Editing a nanobody against ferrous iron transport protein A

The target is ferrous iron transport protein A from an Acidobacteriota bacterium: MTLSRVDSGEVTLKAIRGGRGLRARLYSFGLTPGARFSVLRREGCGRLMIRVRDSVFALGQGMAEKMVVE

The starting binder is a nanobody: QVQLVESGGGSVQAGGSLRLSCAASGSTSRIKIYGWFRQAPGKEREGVAALIKDIDMFYYADSVKGRFTVSLDNAKNTVYLQMNSLKPEDTALYYCAAAKVASPSPLSPSIYSYWGQGTQVTVSA

Here is the predicted structure of the unmutated complex.
Amino acid sequence: MTLSRVDSGEVTLKAIRGGRGLRARLYSFGLTPGARFSVLRREGCGRLMIRVRDSVFALGQGMAEKMVVE
Amino acid sequence: QVQLVESGGGSVQAGGSLRLSCAASGSTSRIKIYGWFRQAPGKEREGVAALIKDIDMFYYADSVKGRFTVSLDNAKNTVYLQMNSLKPEDTALYYCAAAKVASPSPLSPSIYSYWGQGTQVTVSA
Repeated sequence: MTLSRVDSGEVTLKAIRGGRGLRARLYSFGLTPGARFSVLRREGCGRLMIRVRDSVFALGQGMAEKMVVE
Repeated sequence: QVQLVESGGGSVQAGGSLRLSCAASGSTSRIKIYGWFRQAPGKEREGVAALIKDIDMFYYADSVKGRFTVSLDNAKNTVYLQMNSLKPEDTALYYCAAAKVASPSPLSPSIYSYWGQGTQVTVSA
């Protein structure tokens, strides 16, 4: 499923739907295939709060729809 | 080159709201990241919020999470900082910054190449 459908919990990244430039950018933040990370909550604006290792940030719906998780 | 001009600063009482704007001009299509920074008297400049354009990623300092929201109007090349539930400790000179290279440390001032001149925000108790 895509990350945009997850409300909370731990997920594992399977793939990123996008070109190599987009994928390389996300890889630099630790979002590589096989990475485990947490979805903390969905904000009122629709942005998704996630924690990757020690970093917490918000992700927009457009990017979350391109991320395949299990 | 890139020019950044902040506006929207002012005085407000605690609990109030302000919206800062940062109009970007010049070669803005290559900008990958925008950041908001602030500096209070006697303190070091600190990162407040950042937006990474191409991956739709948003960062906030712990002190402002849940109160501040950064956004971009791409058609106007204008970055906003919506500041709600303001506290006296938010009093500072606020700067807009931009870079053509994104970094995993988006709240570090050292990654930014372009800076505005700042807009003052003053929050009274």

The site combines a helical patch of the target (L22, R25, L26, F29), a strand region (R47 and S55 to L59), and G60 to M63 just beyond it. The binder meets it mainly through CDR2. Numbering runs sequentially along each chain, not by an antibody scheme. All structures here are computed, and designs are judged by predicted interface quality rather than measured affinity. Each design is compared with the parent, the best design so far.

What happens with D56L+M57F? Binder D56 lies against target G60, sharing a backbone hydrogen bond, and binder M57 touches target F29 and F57. The design is predicted to bind far worse. It has no reliable placement on the target, so new contacts cannot be read. A rigid ring may fit poorly where methionine bends between aromatics, but either edit could be responsible.

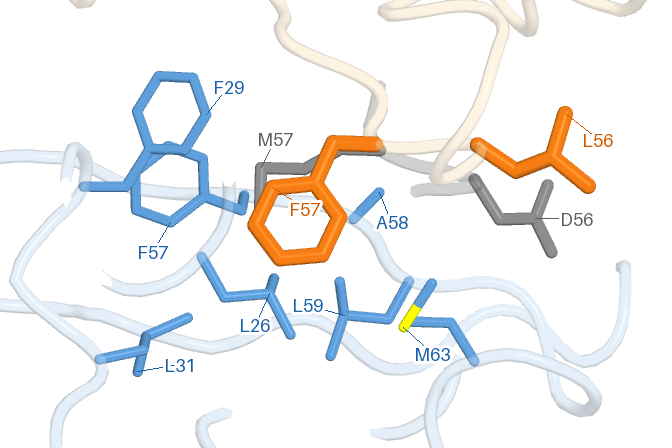
D56L+M57F near target F29, F57 and M63, with old side chains gray, new ones orange and target residues blue. Throughout, dashed lines are the polar contacts of just the one model drawn; a bond that most other predictions lack is treated as absent in the text.

How does D56L+F58W fare? Alongside the same edit by target G60, it changes binder F58, which rests on target R47 and A58 and hydrogen-bonds to A58 backbone to backbone. Predicted affinity falls, and the binding mode is uncertain. Tryptophan may be too bulky, or leucine a poor substitute for a polar residue.

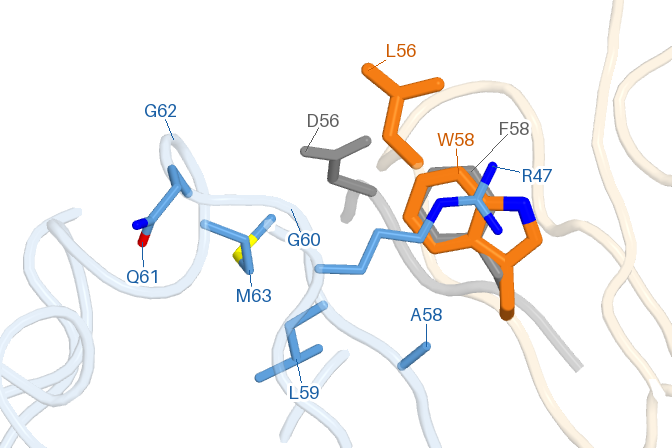
D56L+F58W beside target R47, A58 and G60.

What does K32S+I52T do? Binder K32, in CDR1, sits near the like charge of target R25, while binder I52 touches target F29. The pair is disfavored by the calculation, with no dependable model of the complex. Any relief of repulsion may be outweighed by weaker hydrophobic contact with F29.

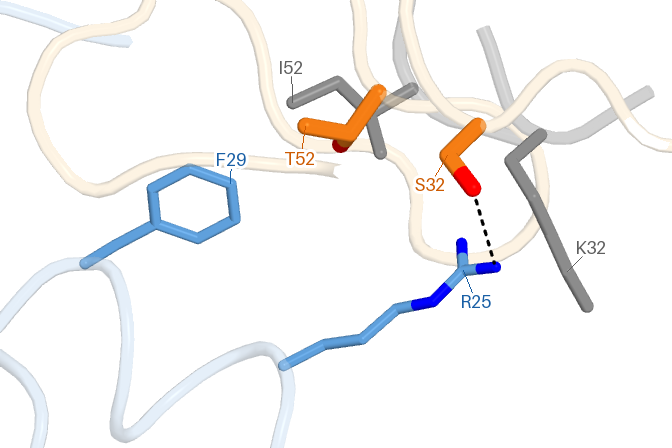
K32S+I52T with target R25 and F29.

Where does D54W+F58Q lead? Binder D54 forms a salt bridge with target R25, and binder F58 covers target R47 and A58. Predicted binding is greatly reduced, and the binder's position is unresolved. Losing a charge pair and an aromatic contact together is a plausible cause.

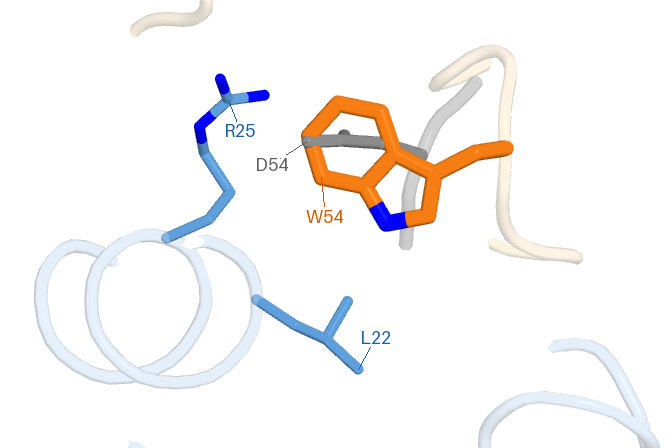
D54W, laid onto the parent's pose, near target L22 and R25.

Consider D56Y+F58E: how does it compare? It replaces the binder's aspartate at target G60 and its ring at target R47 and A58. It is predicted to bind worse. Glutamate could in principle pair with R47, but no trustworthy structure shows that, and it gives up a broad, flat surface. The tyrosine may contribute too.

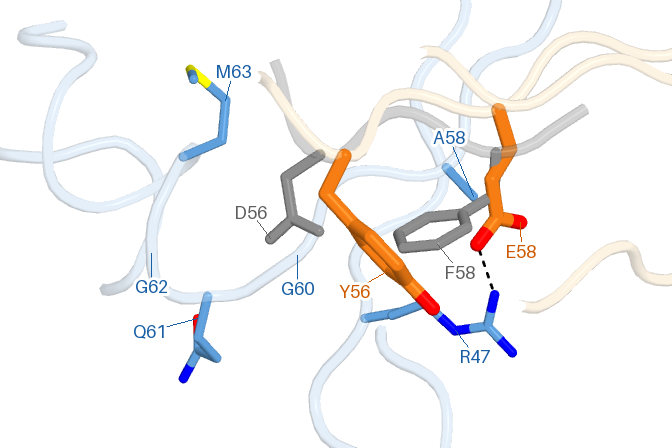
D56Y+F58E near target R47, A58 and G60 to M63.

What follows from I52S+F58E? Binder I52 contacts target F29, and binder F58 contacts target R47 and A58. These edits are predicted to impair binding and leave the docking uncertain. Both exchange hydrophobic surface for polar groups, which probably weakens packing.

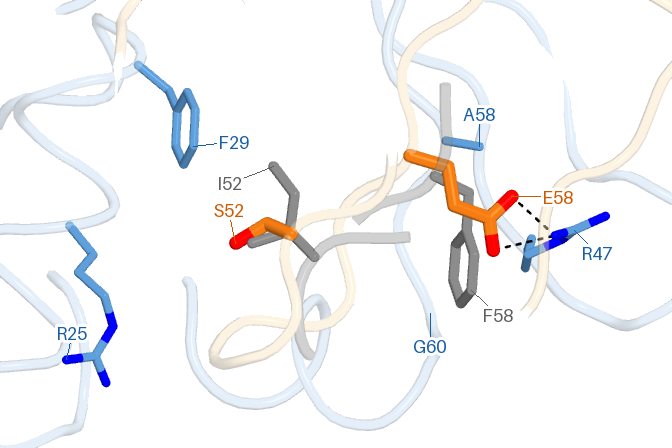
I52S+F58E with target F29, R47 and A58.

How is D56V+F58I received? The binder residues facing target G60 and A58 both become beta-branched. Predicted affinity drops, and no clear binding mode emerges. Branching next to the backbone might disturb the hydrogen bonds there, or isoleucine may simply not cover target R47 as a ring does.

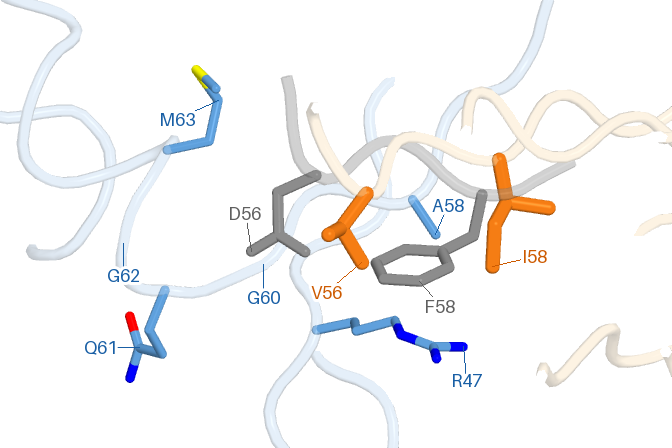
D56V+F58I beside target R47, A58 and G60.

What about D54V+F58Q? Again the binder's salt bridge to target R25 is removed along with the ring against target R47. The design is strongly disfavored by the calculation and cannot be placed reliably. Small and large hydrophobes at binder 54 give a similar result, but both come with F58Q, so the causes remain entangled.

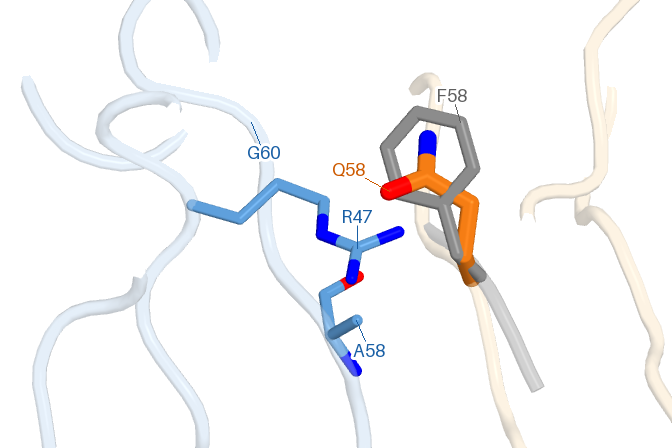
F58Q with target R47, A58 and G60.

What comes of I55L+F58Y? Binder I55 nestles among target L22, R25, L26 and F29, and binder F58 lies on target R47 and A58. Predicted affinity rises sharply, and this design becomes the parent. Binder L55 keeps R25, L26 and F29 but leaves L22, Y58 retains the phenylalanine's contacts, and binder Y59 loses touch with target F29. These contacts do not explain the gain. Both edits preserve chemical character and may refine the fit, though neither can be credited alone.

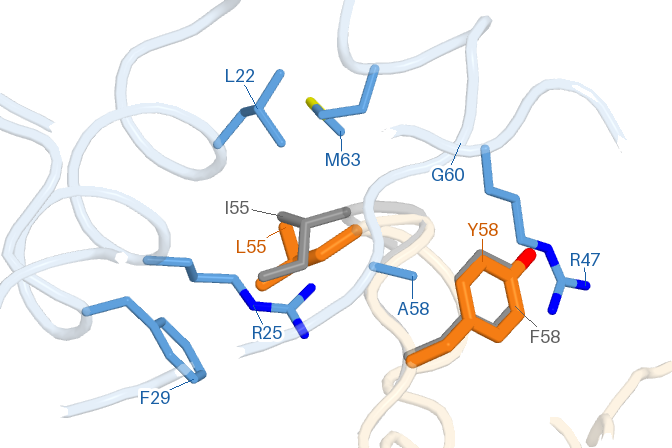
I55L+F58Y among target L22, R25, F29, R47 and A58.

What is the effect of D56E+P104R? Binder D56 meets target G60, and binder P104, in CDR3, touches target F29. The design is predicted to bind better, and both edits are carried forward. Binder E56 keeps the backbone bond to G60, hydrogen-bonds to the backbone of target G62, and lies against G62 and M63. Binder R104 still touches F29, though it approaches the like charge of target R53. Glutamate's longer reach is a likely benefit, but it is not tested separately.

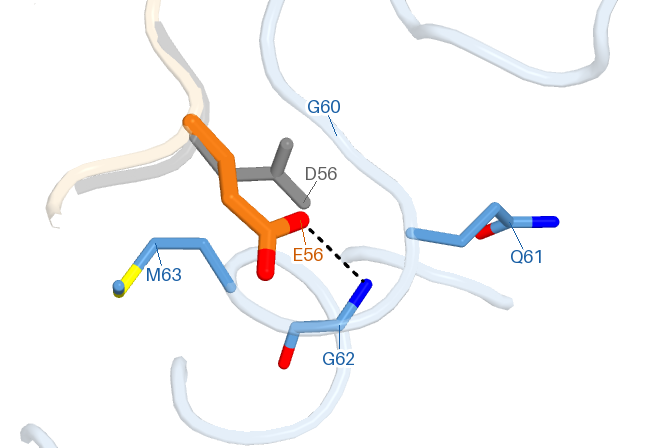
D56E alongside target G60, Q61, G62 and M63.

What does L55T do by itself? Binder L55 rests against target R25, L26 and F29. Predicted binding is much reduced, with no settled placement. This single edit shows that the position matters: threonine is probably too short and polar to fill the hydrophobic patch on the helix.

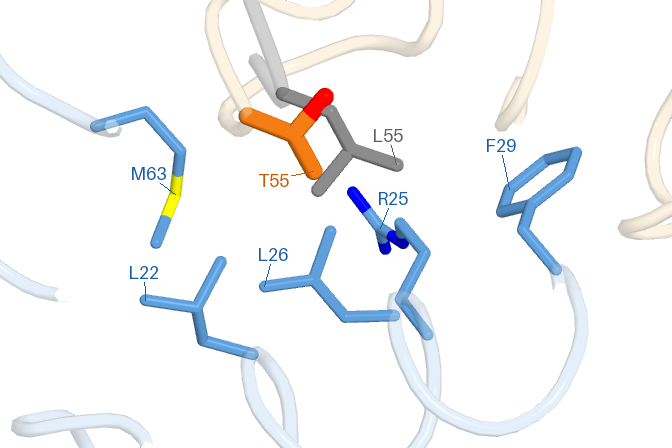
L55T facing target L22, R25, L26 and F29.

How does L55E+M57L compare? Binder L55 occupies that same patch, and binder M57 touches target F29 and F57. The design is predicted to bind much worse, and its orientation is uncertain. Although target R25 is nearby, a carboxylate against L26 and F29 is probably costly, consistent with L55T. The share due to M57L is unknown.

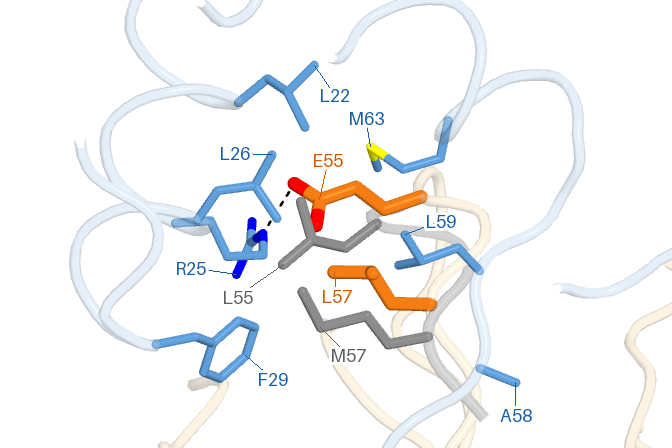
L55E+M57L near target R25, L26, F29 and L59.

What happens with D54P+Y58M? Binder D54 pairs with target R25, and binder Y58 lies on target R47 and A58. Predicted affinity falls steeply, leaving no credible arrangement to inspect. Proline removes the charge and constrains the loop, while methionine lacks a flat ring; either could hurt.

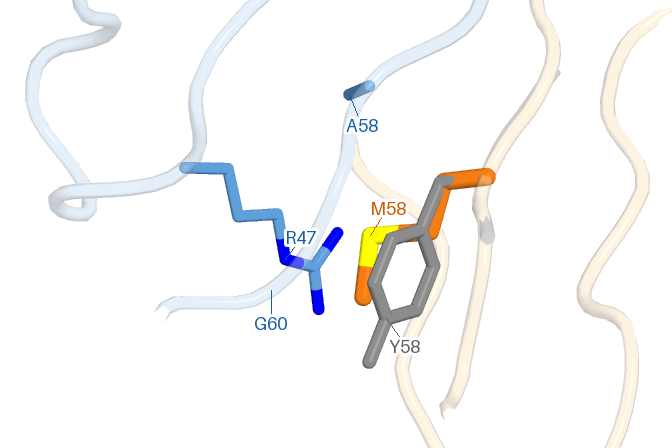
Y58M, laid onto the parent's pose, with target R47, A58 and G60.

How does the calculation treat E56W+Y58R? Binder E56 hydrogen-bonds to the target backbone at G60 and G62 and touches M63, while binder Y58 covers target R47 and A58. The pair is heavily disfavored, with no dependable docking. Tryptophan cannot accept hydrogen bonds as a carboxylate does, and arginine would bring a positive charge next to R47.

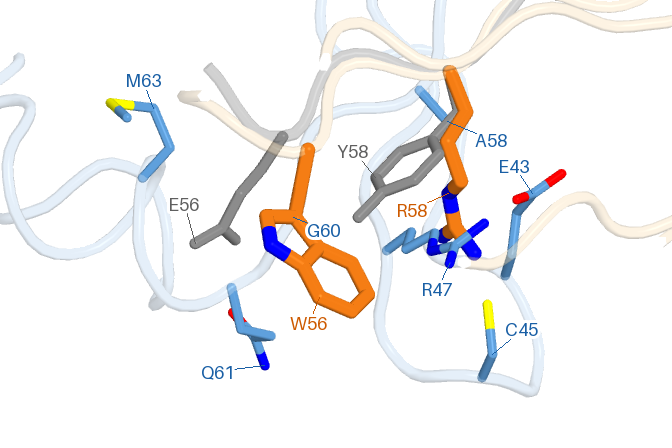
E56W+Y58R, laid onto the parent's pose, near target R47, A58, G60 and M63.

What does I33T change? Binder I33, in CDR1, has no consistent contact with the target. The edit is predicted to improve binding and joins the parent. T33 makes no consistent contact either, so the interface offers no direct explanation. An effect on the shape of the binder's loops is possible.

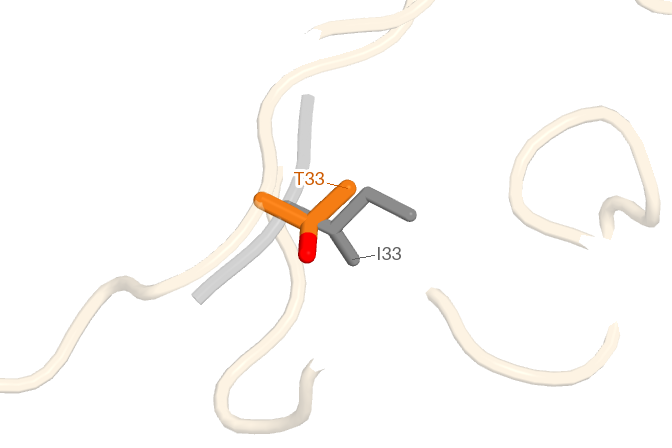
I33T, with no target residue close enough to be drawn.

Where does I52L+Y58L lead? Binder I52 touches target F29, and binder Y58 rests on target R47 and A58. Predicted binding is greatly reduced, and the complex is poorly defined. Both replacements are hydrophobic, so shape seems to matter: leucine may be a poor stand-in for the ring, for isoleucine's branching, or for both.

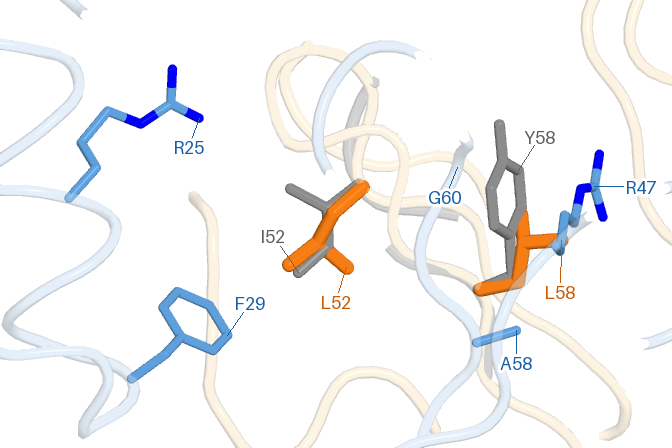
I52L+Y58L, laid onto the parent's pose, with target F29, R47 and A58.

What is the result of Y59K? Binder Y59 lies against target F57. This design is predicted to bind worse. K59 still touches F57 and adds a hydrogen bond to the backbone of target V56, while binder P106 gains contact with F57. The additions apparently do not make up for losing one aromatic ring against another.

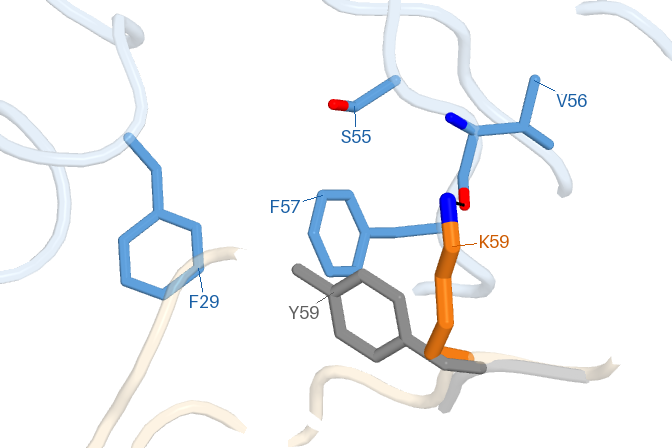
Y59K beside target F29, S55, V56 and F57.

The best design overall carries I33T+I55L+D56E+F58Y+P104R. It is predicted to bind far better than the start, and its interface is modelled with confidence.

Its sequence is: QVQLVESGGGSVQAGGSLRLSCAASGSTSRIKTYGWFRQAPGKEREGVAALIKDLEMYYYADSVKGRFTVSLDNAKNTVYLQMNSLKPEDTALYYCAAAKVASRSPLSPSIYSYWGQGTQVTVSA

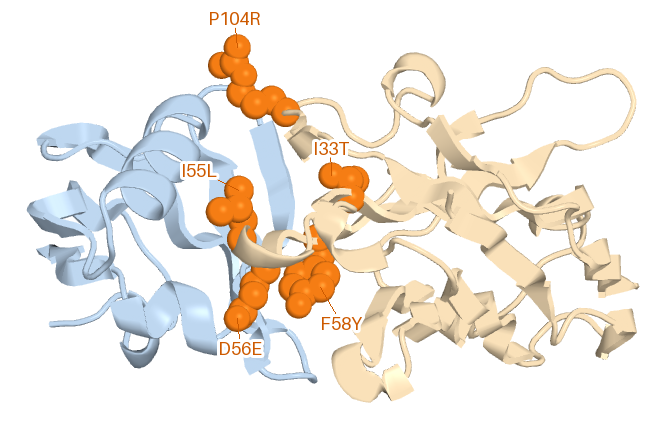
The final complex, with the target pale blue, the binder pale orange and side chains that differ from the start as orange spheres.

For this target, the predictions favor a CDR2 that lays hydrophobic side chains against the helix and pairs its backbone with the strand. Leucine at binder 55 covers target R25, L26 and F29, supported by I52, M57 and R104 around F29. Binder 58 appears to need a ring of modest size over target R47 and A58: the best design has tyrosine, and every design with something other than tyrosine or phenylalanine is disfavored, though always with a second edit. Glutamate at binder 56 reaches the backbone of target G62 and, in the final model, M63. Tyrosine is preferred to lysine at binder 59, against target F57, while the framework's Y60 and V70 hydrogen-bond to target R47. Away from the contacts, threonine is favored over isoleucine at binder 33.

The predictions argue most directly against a small polar residue at binder 55 and lysine at 59. Paired edits also advise against charge at 55 or 58, hydrophobic or aromatic residues at 56, and replacing I52 or M57. Keeping binder D54 is the cautious choice, although its salt bridge to target R25 is not among the final model's contacts.